# Mutational analysis of an antibody Fv designed against ThiS

The target is the thiamine biosynthesis protein ThiS from Thermodesulfobacteriota. The site comprises several of its strands, the adjoining loops and the C-terminal tail.

Target sequence: MDIICNGEQKNISPLTTLQDLALTLGLNPRGIVAELNGKIVEHGSFAEHTLREGDRVELIRFVGGG

Starting Fv: VH: QVQLQQSGTELMRPGASVKISCKAFGYTFTSGYMNWMKQRPGQGLDWIGYIYPKSGIATNNRKFKGKATLTVDRSSSTAYMELSSLTSEDSAVYYCARRGKMSIIFDYWGQGTLVTVSA VL: DIVLTQSPTYLAVSLGQRATISCRASESFPEGIPNFLHWYQQKPGQPPKLLIYRASTLQSGIPARFSGSGSRTDFTLTINPVETDDVATYYCQQALQRPTTFGSGTKLEIK

The predicted pose of the binder on its target:
């Protein structure tokens, strides 16, 4: 299925979560937040957010989290 | 070194359309987002939307849906914003501003483009 | 959309004194992540210039007399001491949710 991740179309497997996406991209979930369809999701909730066709995700780094 | 150079002042009539340019210098144009802001005289800023130049994918503030269209020309490192069906409410200074790919701050801004719509 | 209300709208401060500018958000910023609340300075005829990001982090090249603080709904920009170069309008910005929004603005003058 296709999503938009940081401005680029990305094909991902069904049932991929925000946590799976971050780890696949080599990111430490504790060092980022996600903006999912315009709303911030903290890393503690990433595993509970299964991505859907057409979702728009912005992965954002912040200081101290790497 | 990073610089965003916008096109000049536009004097427009109601009902017309205008296309404003923002040319990027000093960085890889496809490495971040180009954002657009509206500022009416003596007032604050409204975020219009952004476009990712690598993909050409835009996201607009719903407030500007149908008003503003964002495009890019990657070969000239230039972003464009077209305003349609101009009214006096569109009279403002319009800014382009860069945002890094994994960032939420606007670190470099263009000089602004004044658009004046007069009856 | 999140509304950012700044106070005061107009602030006159003597040279060398402290200026305090408030930004109040219509929705609370969540705890446990950085406060995505930013401060900009804008002088007449110029684009905004980033001063403070994530509520309290000073942007590179900005003098240490600028500082930011706050959480939840209440954020503050402090300028101490105020200098003549600080005459400008100041805006807060939230990047907590889309659309990103800007505060109503505070115009600082020297009295």
């Amino acid at each position: 299925m296709d999503i938009i991740c940081n401005g680029e179309q990305k094909n991902i497997s069904p049932l991929t979560t925000l946590q799976d996406l971050a780890l696949t991209l080599g990111l430490n979930p504790r060092g980022i937040v996600a903006e999912l369809n315009g709303k911030i999701v903290e890393h503690g909730s990433f595993a509970e957010h299964t991505l859907r066709e057409g979702d728009r995700v912005e992965l954002i780094r912040f200081v101290g989290g790497g | 070194q990073v610089q965003l150079q916008q096109s000049g002042t536009e004097l427009m009539r109601p009902g017309a359309s205008v296309k404003i340019s923002c040319k990027a210098f000093g960085y890889t144009f496809t490495s971040g987002y180009m954002n657009w802001m509206k500022q009416r005289p003596g007032q604050g800023l409204d975020w219009i939307g952004y476009i990712y130049p690598k993909s050409g994918i835009a996201t607009n503030n719903r407030k500007f849906k149908g008003k503003a269209t964002l495009t890019v020309d990657r070969s000239s490192s230039t972003a464009y914003m077209e305003l349609s069906s101009l009214t006096s409410e569109d009279s403002a200074v319009y800014y382009c501003a860069r945002r890094g790919k994994m960032s939420i701050i606007f670190d470099y801004w263009g000089q602004g483009t004044l658009v004046t719509v007069s009856a | 959309d999140i509304v950012l209300t700044q106070s005061p709208t107009y602030l006159a401060v003597s040279l060398g004194q402290r200026a305090t500018i408030s930004c109040r958000a219509s929705e609370s910023f969540p705890e446990g992540i950085p406060n995505f609340l930013h401060w900009y300075q804008q002088k007449p005829g110029q684009p905004p210039k980033l001063l403070i990001y994530r509520a309290s982090t000073l942007q590179s090249g900005i003098p240490a007399r600028f500082s930011g603080s706050g959480s939840r709904t209440d954020f503050t920009l402090t300028i101490n001491p105020v200098e003549t170069d600080d005459v400008a309008t100041y805006y807060c910005q939230q990047a907590l949710q889309r659309p990103t929004t800007f505060g109503s603005g505070t115009k600082l003058e020297i009295k």

All structures and outcomes here are computed predictions rather than measurements, and real binding may differ. Binder residues are labelled heavy or light and numbered sequentially along each chain. Each candidate is made from, and compared with, the incumbent, meaning the best design so far.

## 1. Heavy Y33A and heavy K54S

The binder with heavy Y33A and heavy K54S is predicted to be a comparable hit to the incumbent. In CDR-H1, alanine gives up the tyrosine's packing and hydrogen bonds with target N6, G7 and E58. Heavy Y52 picks up target N6 and E58, which may compensate. In CDR-H2, heavy S54 hydrogen-bonds to target E8, against which the lysine rested, while heavy K101 loses its salt bridge to that glutamate. Neither mutation is kept.

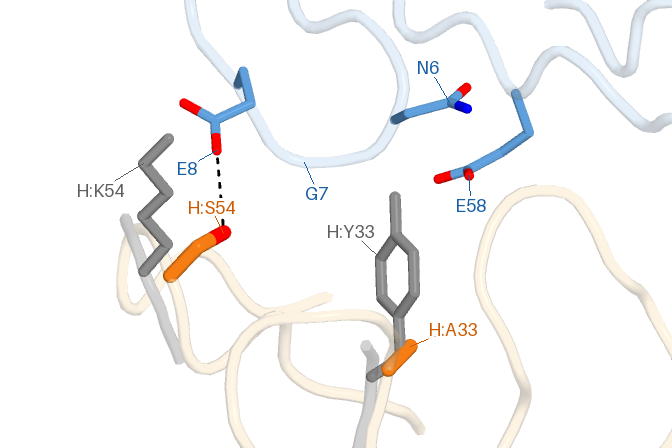
Heavy Y33A and heavy K54S near target N6, G7, E8 and E58, with old side chains gray, new ones orange and target residues blue. Here and below, any dashes link polar atoms that lie close in one sampled model; only those that persist from model to model count as bonds in the text.

## 2. Heavy Y52H, light I33L and light R54Y

When introduced into this binder, heavy Y52H, light I33L and light R54Y have essentially no effect on predicted binding. The CDR-H2 histidine still lies against target G7 and E8 and adds a hydrogen bond to the target N6 backbone. Light L33 in CDR-L1 keeps target E42 but loses target V33 and I40, and light Y54 in CDR-L2 preserves contact with target F62. The salt bridge from heavy K101 to target E8 again disappears. Gains and losses may cancel, and the incumbent stays.

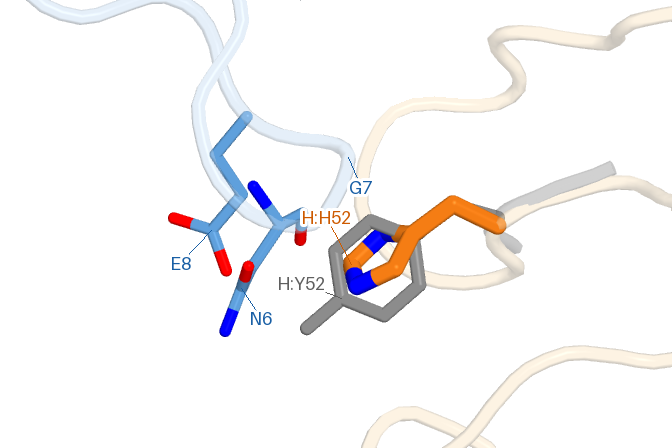
Heavy Y52H beside target N6, G7 and E8.

## 3. Heavy Y52V, heavy R99H and light L96R

For the variant with heavy Y52V, heavy R99H and light L96R, predicted affinity declines sharply. No reliable complex emerges, so only the old contacts offer clues. The mutations remove a ring lying against target G7 and E8, a CDR-H3 arginine paired with target E58, and a CDR-L3 leucine against hydrophobic target I40. Any of these could be responsible, and all are discarded.

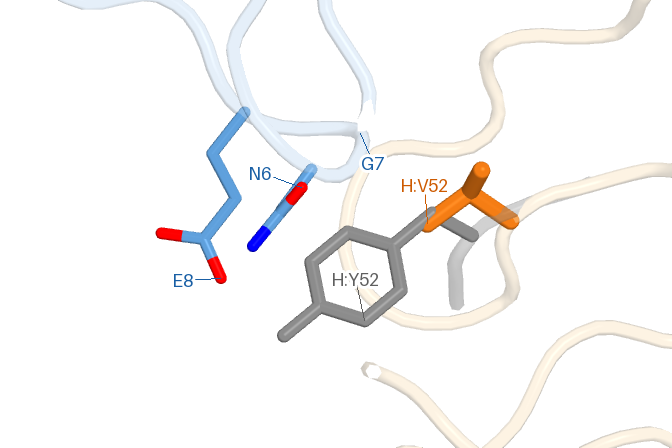
Heavy Y52V with target N6, G7 and E8.

## 4. Heavy I57V

Heavy I57V probably impairs binding, according to the prediction. The CDR-H2 isoleucine rests against target I4, whereas valine only grazes target R56. One carbon shorter, valine seems unable to reach its hydrophobic partner. Isoleucine is retained.

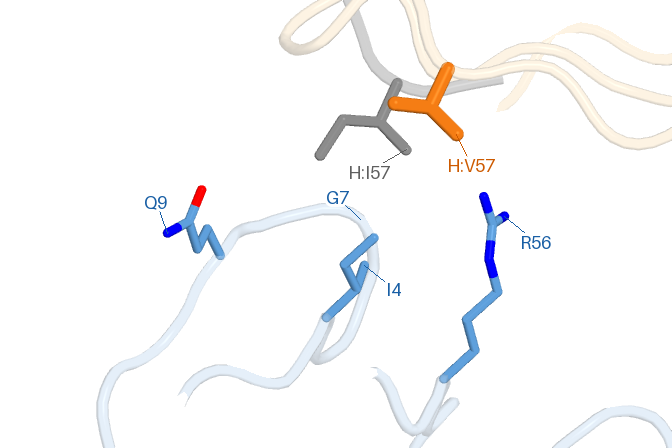
Heavy I57V among target I4, G7, Q9 and R56.

## 5. Heavy Y52F and light R98K

After heavy Y52F and light R98K, the binder is expected to bind much tighter. The CDR-L3 lysine keeps the arginine's salt bridge to target E35 and its backbone hydrogen bond with target G38, and now also pairs with target E58. Heavy F52 covers target G7 and E8 as tyrosine did, while heavy Y33 releases target E58.

A compact positive group shared between the glutamates plausibly explains the gain, although neither mutation is tested alone. This candidate becomes the incumbent.

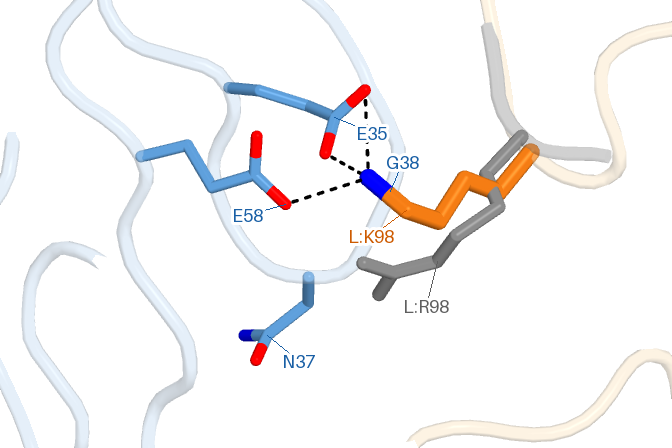
Light R98K with target E35, N37, G38 and E58.

## 6. Light K98Y

The binder with light K98Y is predicted to be a far weaker hit than the incumbent. It cannot be placed on the target with confidence. Tyrosine is bulky and neutral and cannot form the lysine's salt bridges to target E35 and E58, which suggests that this acidic patch needs a positive partner. Lysine stays.

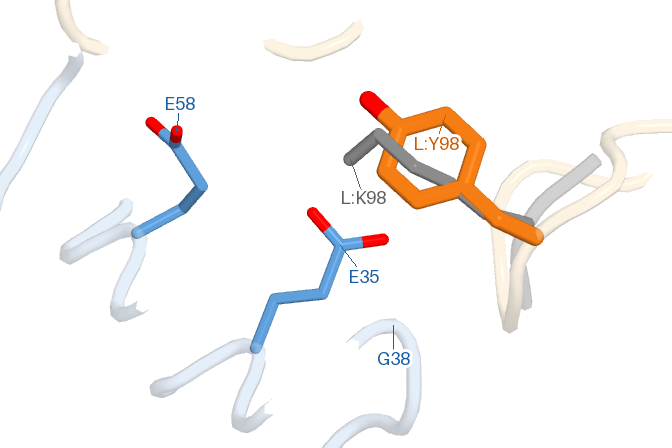
Light K98Y with target E35, G38 and E58.

## 7. Heavy T59E, heavy M102S and heavy I104W

When introduced together, heavy T59E, heavy M102S and heavy I104W impair modelled binding. In CDR-H2, heavy E59 turns a hydrogen bond with target R56 into a salt bridge. In CDR-H3, the methionine lay against target L27, L59, I60 and R61 and bonded backbone to backbone with the last, whereas serine merely brushes target I60 and R61. Heavy W104 trades target I60 for a hydrogen bond to target E35 and contact with target E58, which loses its bond to heavy Y50.

The lost hydrophobic packing may outweigh the new polar contacts. None of the mutations is kept.

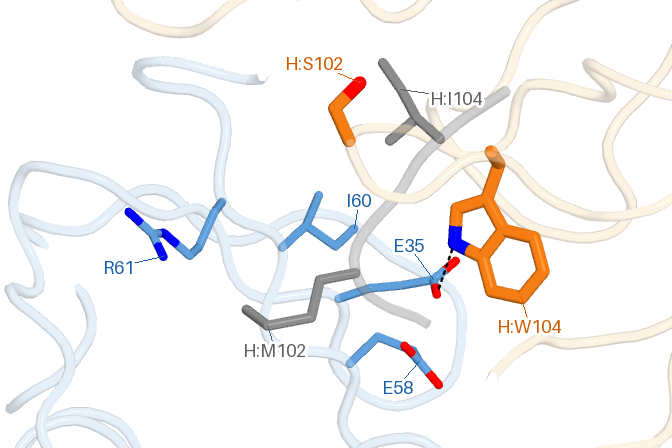
Heavy M102S and heavy I104W near target E35, E58, I60 and R61, with the old binder laid onto the new pose.

## 8. Heavy I57H and heavy K101I

For the variant with heavy I57H and heavy K101I, computed affinity falls steeply. Histidine keeps target I4 but loses target E8, as does nearby heavy S55. In CDR-H3, heavy I101 still meets target N6 but cannot form a salt bridge with target E8. This broad retreat from the glutamate may matter, but candidates 1 and 2 lose the same bridge without a net penalty, so that loss alone is an incomplete explanation. The incumbent stands.

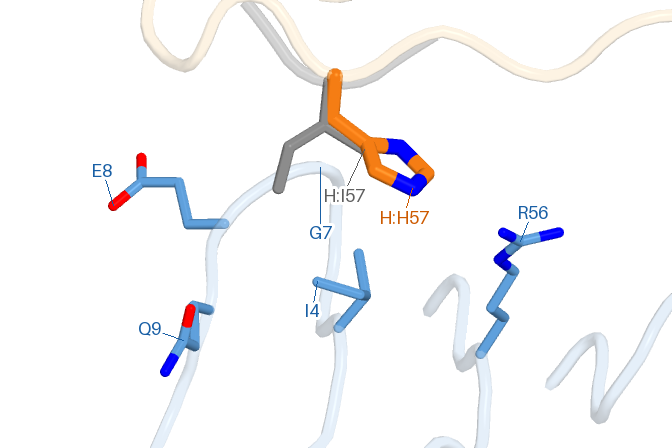
Heavy I57H among target I4, G7, E8, Q9 and R56.

## 9. Light F36W and light L96Q

Light F36W with light L96Q is predicted to impair binding. The CDR-L1 tryptophan keeps target V33 and I40 and adds target F62, but light I33 loses its hold on the first two. Glutamine only skims target G38, K39 and I40, where leucine sat against target I40. Poorer nonpolar cover of that isoleucine is a plausible cause, and both mutations are dropped.

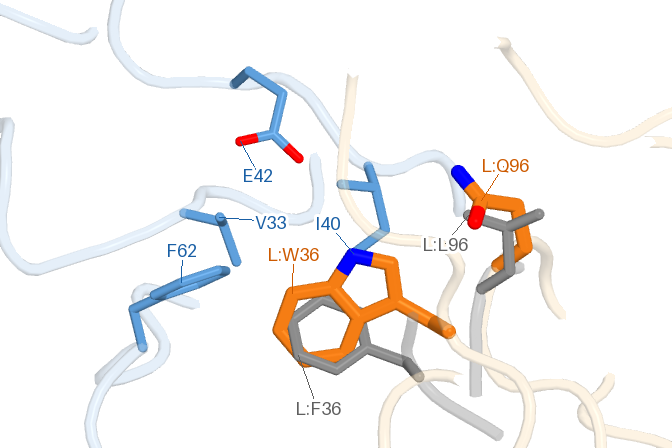
Light F36W and light L96Q with target V33, I40, E42 and F62.

## 10. Heavy G32S, heavy M102W and light I33V

After heavy G32S, heavy M102W and light I33V, the binder is expected to bind tighter. Tryptophan retains target L27, L59 and R61, including the backbone hydrogen bond, and exchanges target I60 for target N6. Heavy K101 gains a backbone hydrogen bond to target N6, while heavy Y33 loses its bond to target G7.

Heavy position 32 in CDR-H1 makes no lasting contact before or after, and light V33 keeps the isoleucine's partners. The broad indole ring is therefore the likeliest contributor, though it is not isolated. All three mutations are carried forward.

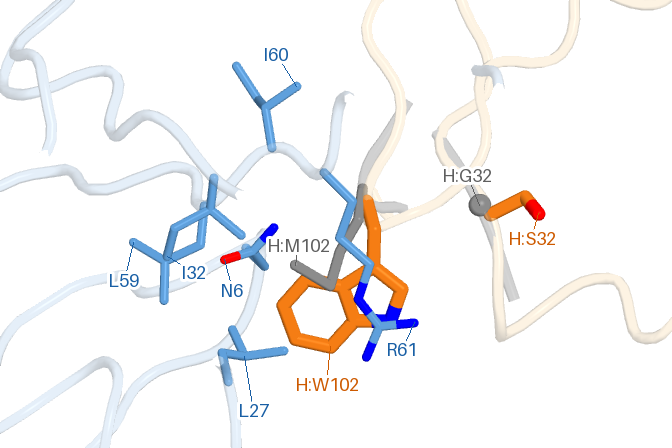
Heavy M102W and heavy G32S with target N6, L27, I32, L59, I60 and R61.

## 11. Heavy T59W

The binder with heavy T59W is predicted to be a stronger hit than the incumbent. Threonine hydrogen-bonded to target R56, whereas tryptophan spreads across target N37, G38 and R56. Heavy A58 gains a backbone hydrogen bond to that arginine, and heavy Y50 settles against target E58. Farther off, light P30 reaches target E42 and light V33 leaves target V33. Wide packing appears to be worth more here than the small hydroxyl's bond, and the mutation joins the incumbent.

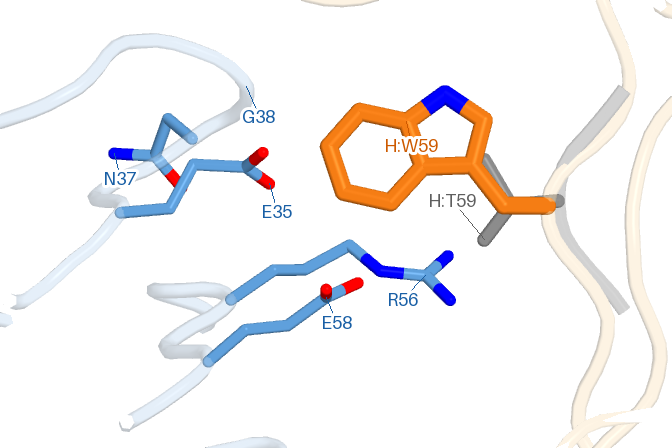
Heavy T59W with target E35, N37, G38, R56 and E58.

## 12. Heavy I57P, heavy S103D and light R54K

When introduced into this binder, heavy I57P, heavy S103D and light R54K severely impair predicted binding. Proline keeps target I4 and swaps target E8 for G7. The CDR-H3 aspartate hydrogen-bonds to the backbone of target G66, which serine only grazed. Light K54 keeps the bond to the target F62 backbone but loses the arginine's packing there.

These modest changes do not explain so large a drop. Proline may strain CDR-H2, or aspartate may sit poorly by the target's negatively charged C-terminus. The candidate is set aside.

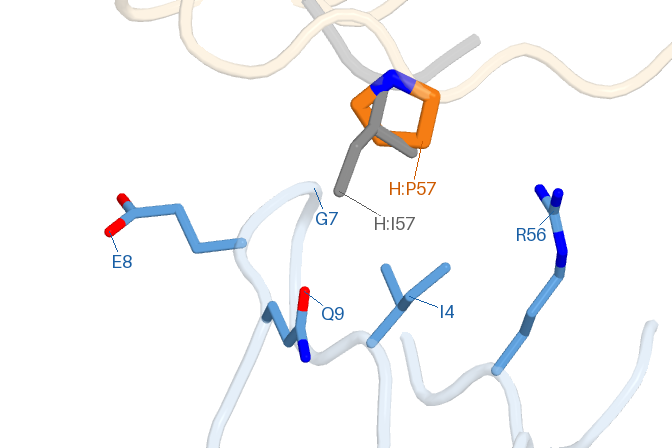
Heavy I57P among target I4, G7, E8, Q9 and R56.

## 13. Light G32R and light L96M

For the variant with light G32R and light L96M, predicted affinity holds steady. Like the glycine before it, the CDR-L1 arginine stays at the fringe, near target H43. Methionine reproduces the leucine's packing and backbone hydrogen bond with target I40, suggesting that another nonpolar chain of similar size can serve. Neither mutation is adopted.

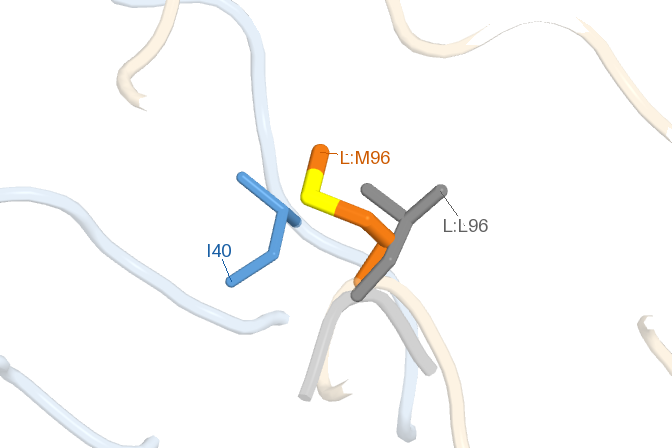
Light L96M beside target I40.

## 14. Heavy Y50F, heavy S55N and heavy R99K

Heavy Y50F, heavy S55N and heavy R99K are predicted to impair binding greatly. In CDR-H2, asparagine keeps the serine's hydrogen bond to the target G7 backbone but loses target E8. Heavy F50 and heavy K99 make no stable contact, so target E58 loses both the tyrosine's hydrogen bond and the arginine's salt bridge. Phenylalanine lacks the hydroxyl, and lysine may lack the arginine's reach or geometry. The incumbent is unchanged.

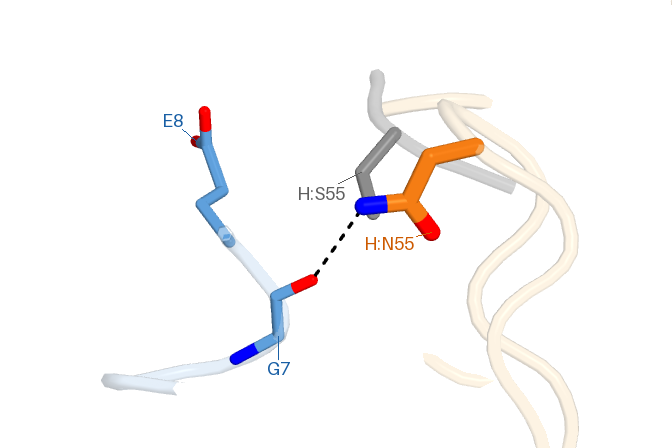
Heavy S55N beside target G7 and E8.

## 15. Heavy W102S and light K98S

After heavy W102S and light K98S, the binder is expected to bind much more loosely. Heavy S102 forfeits the tryptophan's packing against target N6, L27, L59 and R61, along with its backbone hydrogen bond. Light S98 holds target G38 but loses the salt bridges to target E35 and E58, and heavy Y50 also leaves target E58. Serine probably supplies neither the bulk nor the charge suited to these respective positions. Both mutations are rejected.

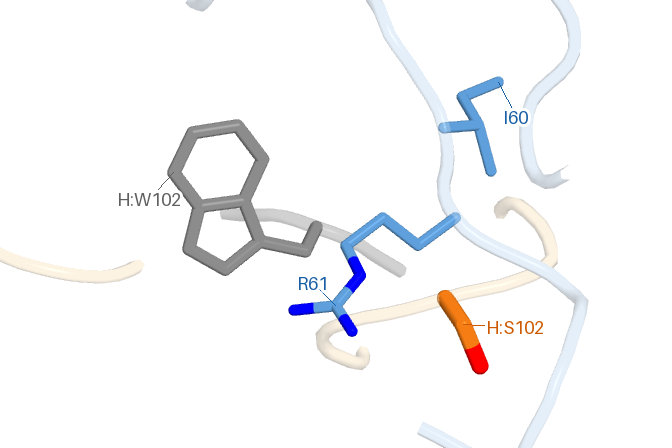
Heavy W102S near target I60 and R61, with the old binder laid onto the new pose.

## 16. Heavy R99M

The binder with heavy R99M is predicted to be a far weaker hit than the incumbent. Methionine is long but uncharged and finds no lasting partner. The salt bridge to target E58 disappears, and heavy Y50 loses its contacts with the same residue. Heavy Y33 hydrogen-bonds to that glutamate instead, apparently a poor substitute for the charged pairing. Arginine is retained.

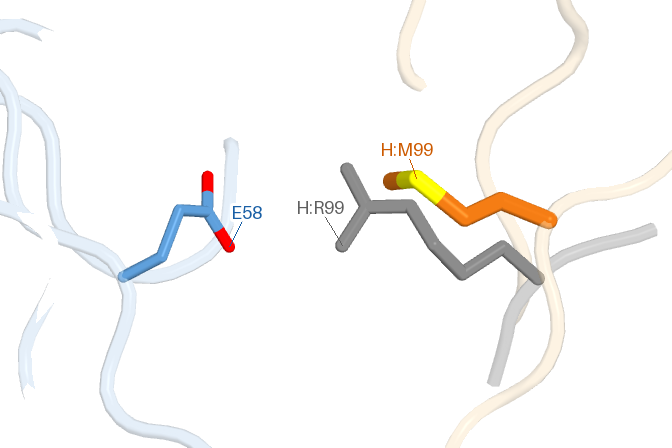
Heavy R99M beside target E58.

## 17. Heavy Y33F and light Q97K

When introduced together, heavy Y33F and light Q97K strongly impair modelled binding. The complex is too uncertain for new contacts to be read. In the incumbent, heavy Y33 lies against target N6, and light Q97 in CDR-L3 against target K39. Repulsion between the lysines is a reasonable guess, since candidate 1 tolerates losing the tyrosine, albeit in a different background. Neither mutation is kept.

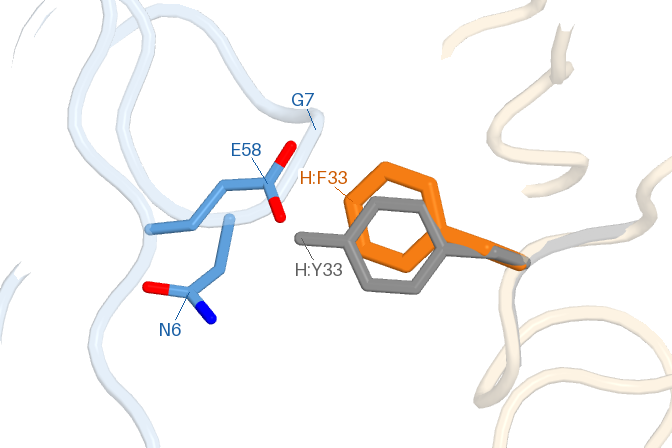
Heavy Y33F near target N6, G7 and E58, with the variant laid onto the earlier design's pose.

## Final design

The best design is candidate 11, which carries heavy G32S, Y52F, T59W and M102W with light I33V and R98K. It is predicted to bind far better than the starting Fv, and its interface is modelled with confidence.

Final Fv: VH: QVQLQQSGTELMRPGASVKISCKAFGYTFTSSYMNWMKQRPGQGLDWIGYIFPKSGIAWNNRKFKGKATLTVDRSSSTAYMELSSLTSEDSAVYYCARRGKWSIIFDYWGQGTLVTVSA VL: DIVLTQSPTYLAVSLGQRATISCRASESFPEGVPNFLHWYQQKPGQPPKLLIYRASTLQSGIPARFSGSGSRTDFTLTINPVETDDVATYYCQQALQKPTTFGSGTKLEIK

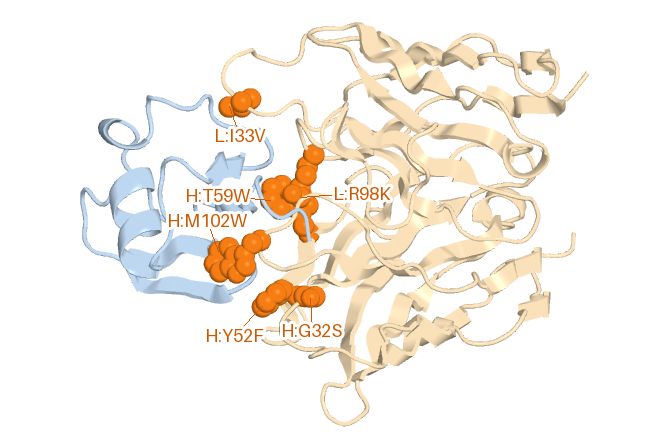
The final complex, with the target pale blue, the binder pale orange and side chains that differ from the start as orange spheres.

## What ThiS wants from a binder

The predictions favor well-placed positive charge at target E35 and E58: lysine at light 98 and arginine at heavy 99, supported by the hydroxyl of heavy Y50. Around this center they favor large aromatic side chains, with tryptophan at heavy 102 against target L27, L59 and R61, tryptophan at heavy 59 over target N37, G38 and R56, and a ring at heavy 52 over target G7 and E8. Isoleucine at heavy 57 suits target I4, and leucine or methionine at light 96 suits target I40.

Single mutations argue against neutral replacements at light 98 or heavy 99 and against shortening heavy 57. Combined mutations, with less certainty, disfavor serine at heavy 102, polar residues at light 96, proline at heavy 57, lysine beside target K39 and a broad loss of contact with target E8. Lysine and arginine should not be assumed interchangeable, because the modelled salt bridges appear to depend on where each places its charge.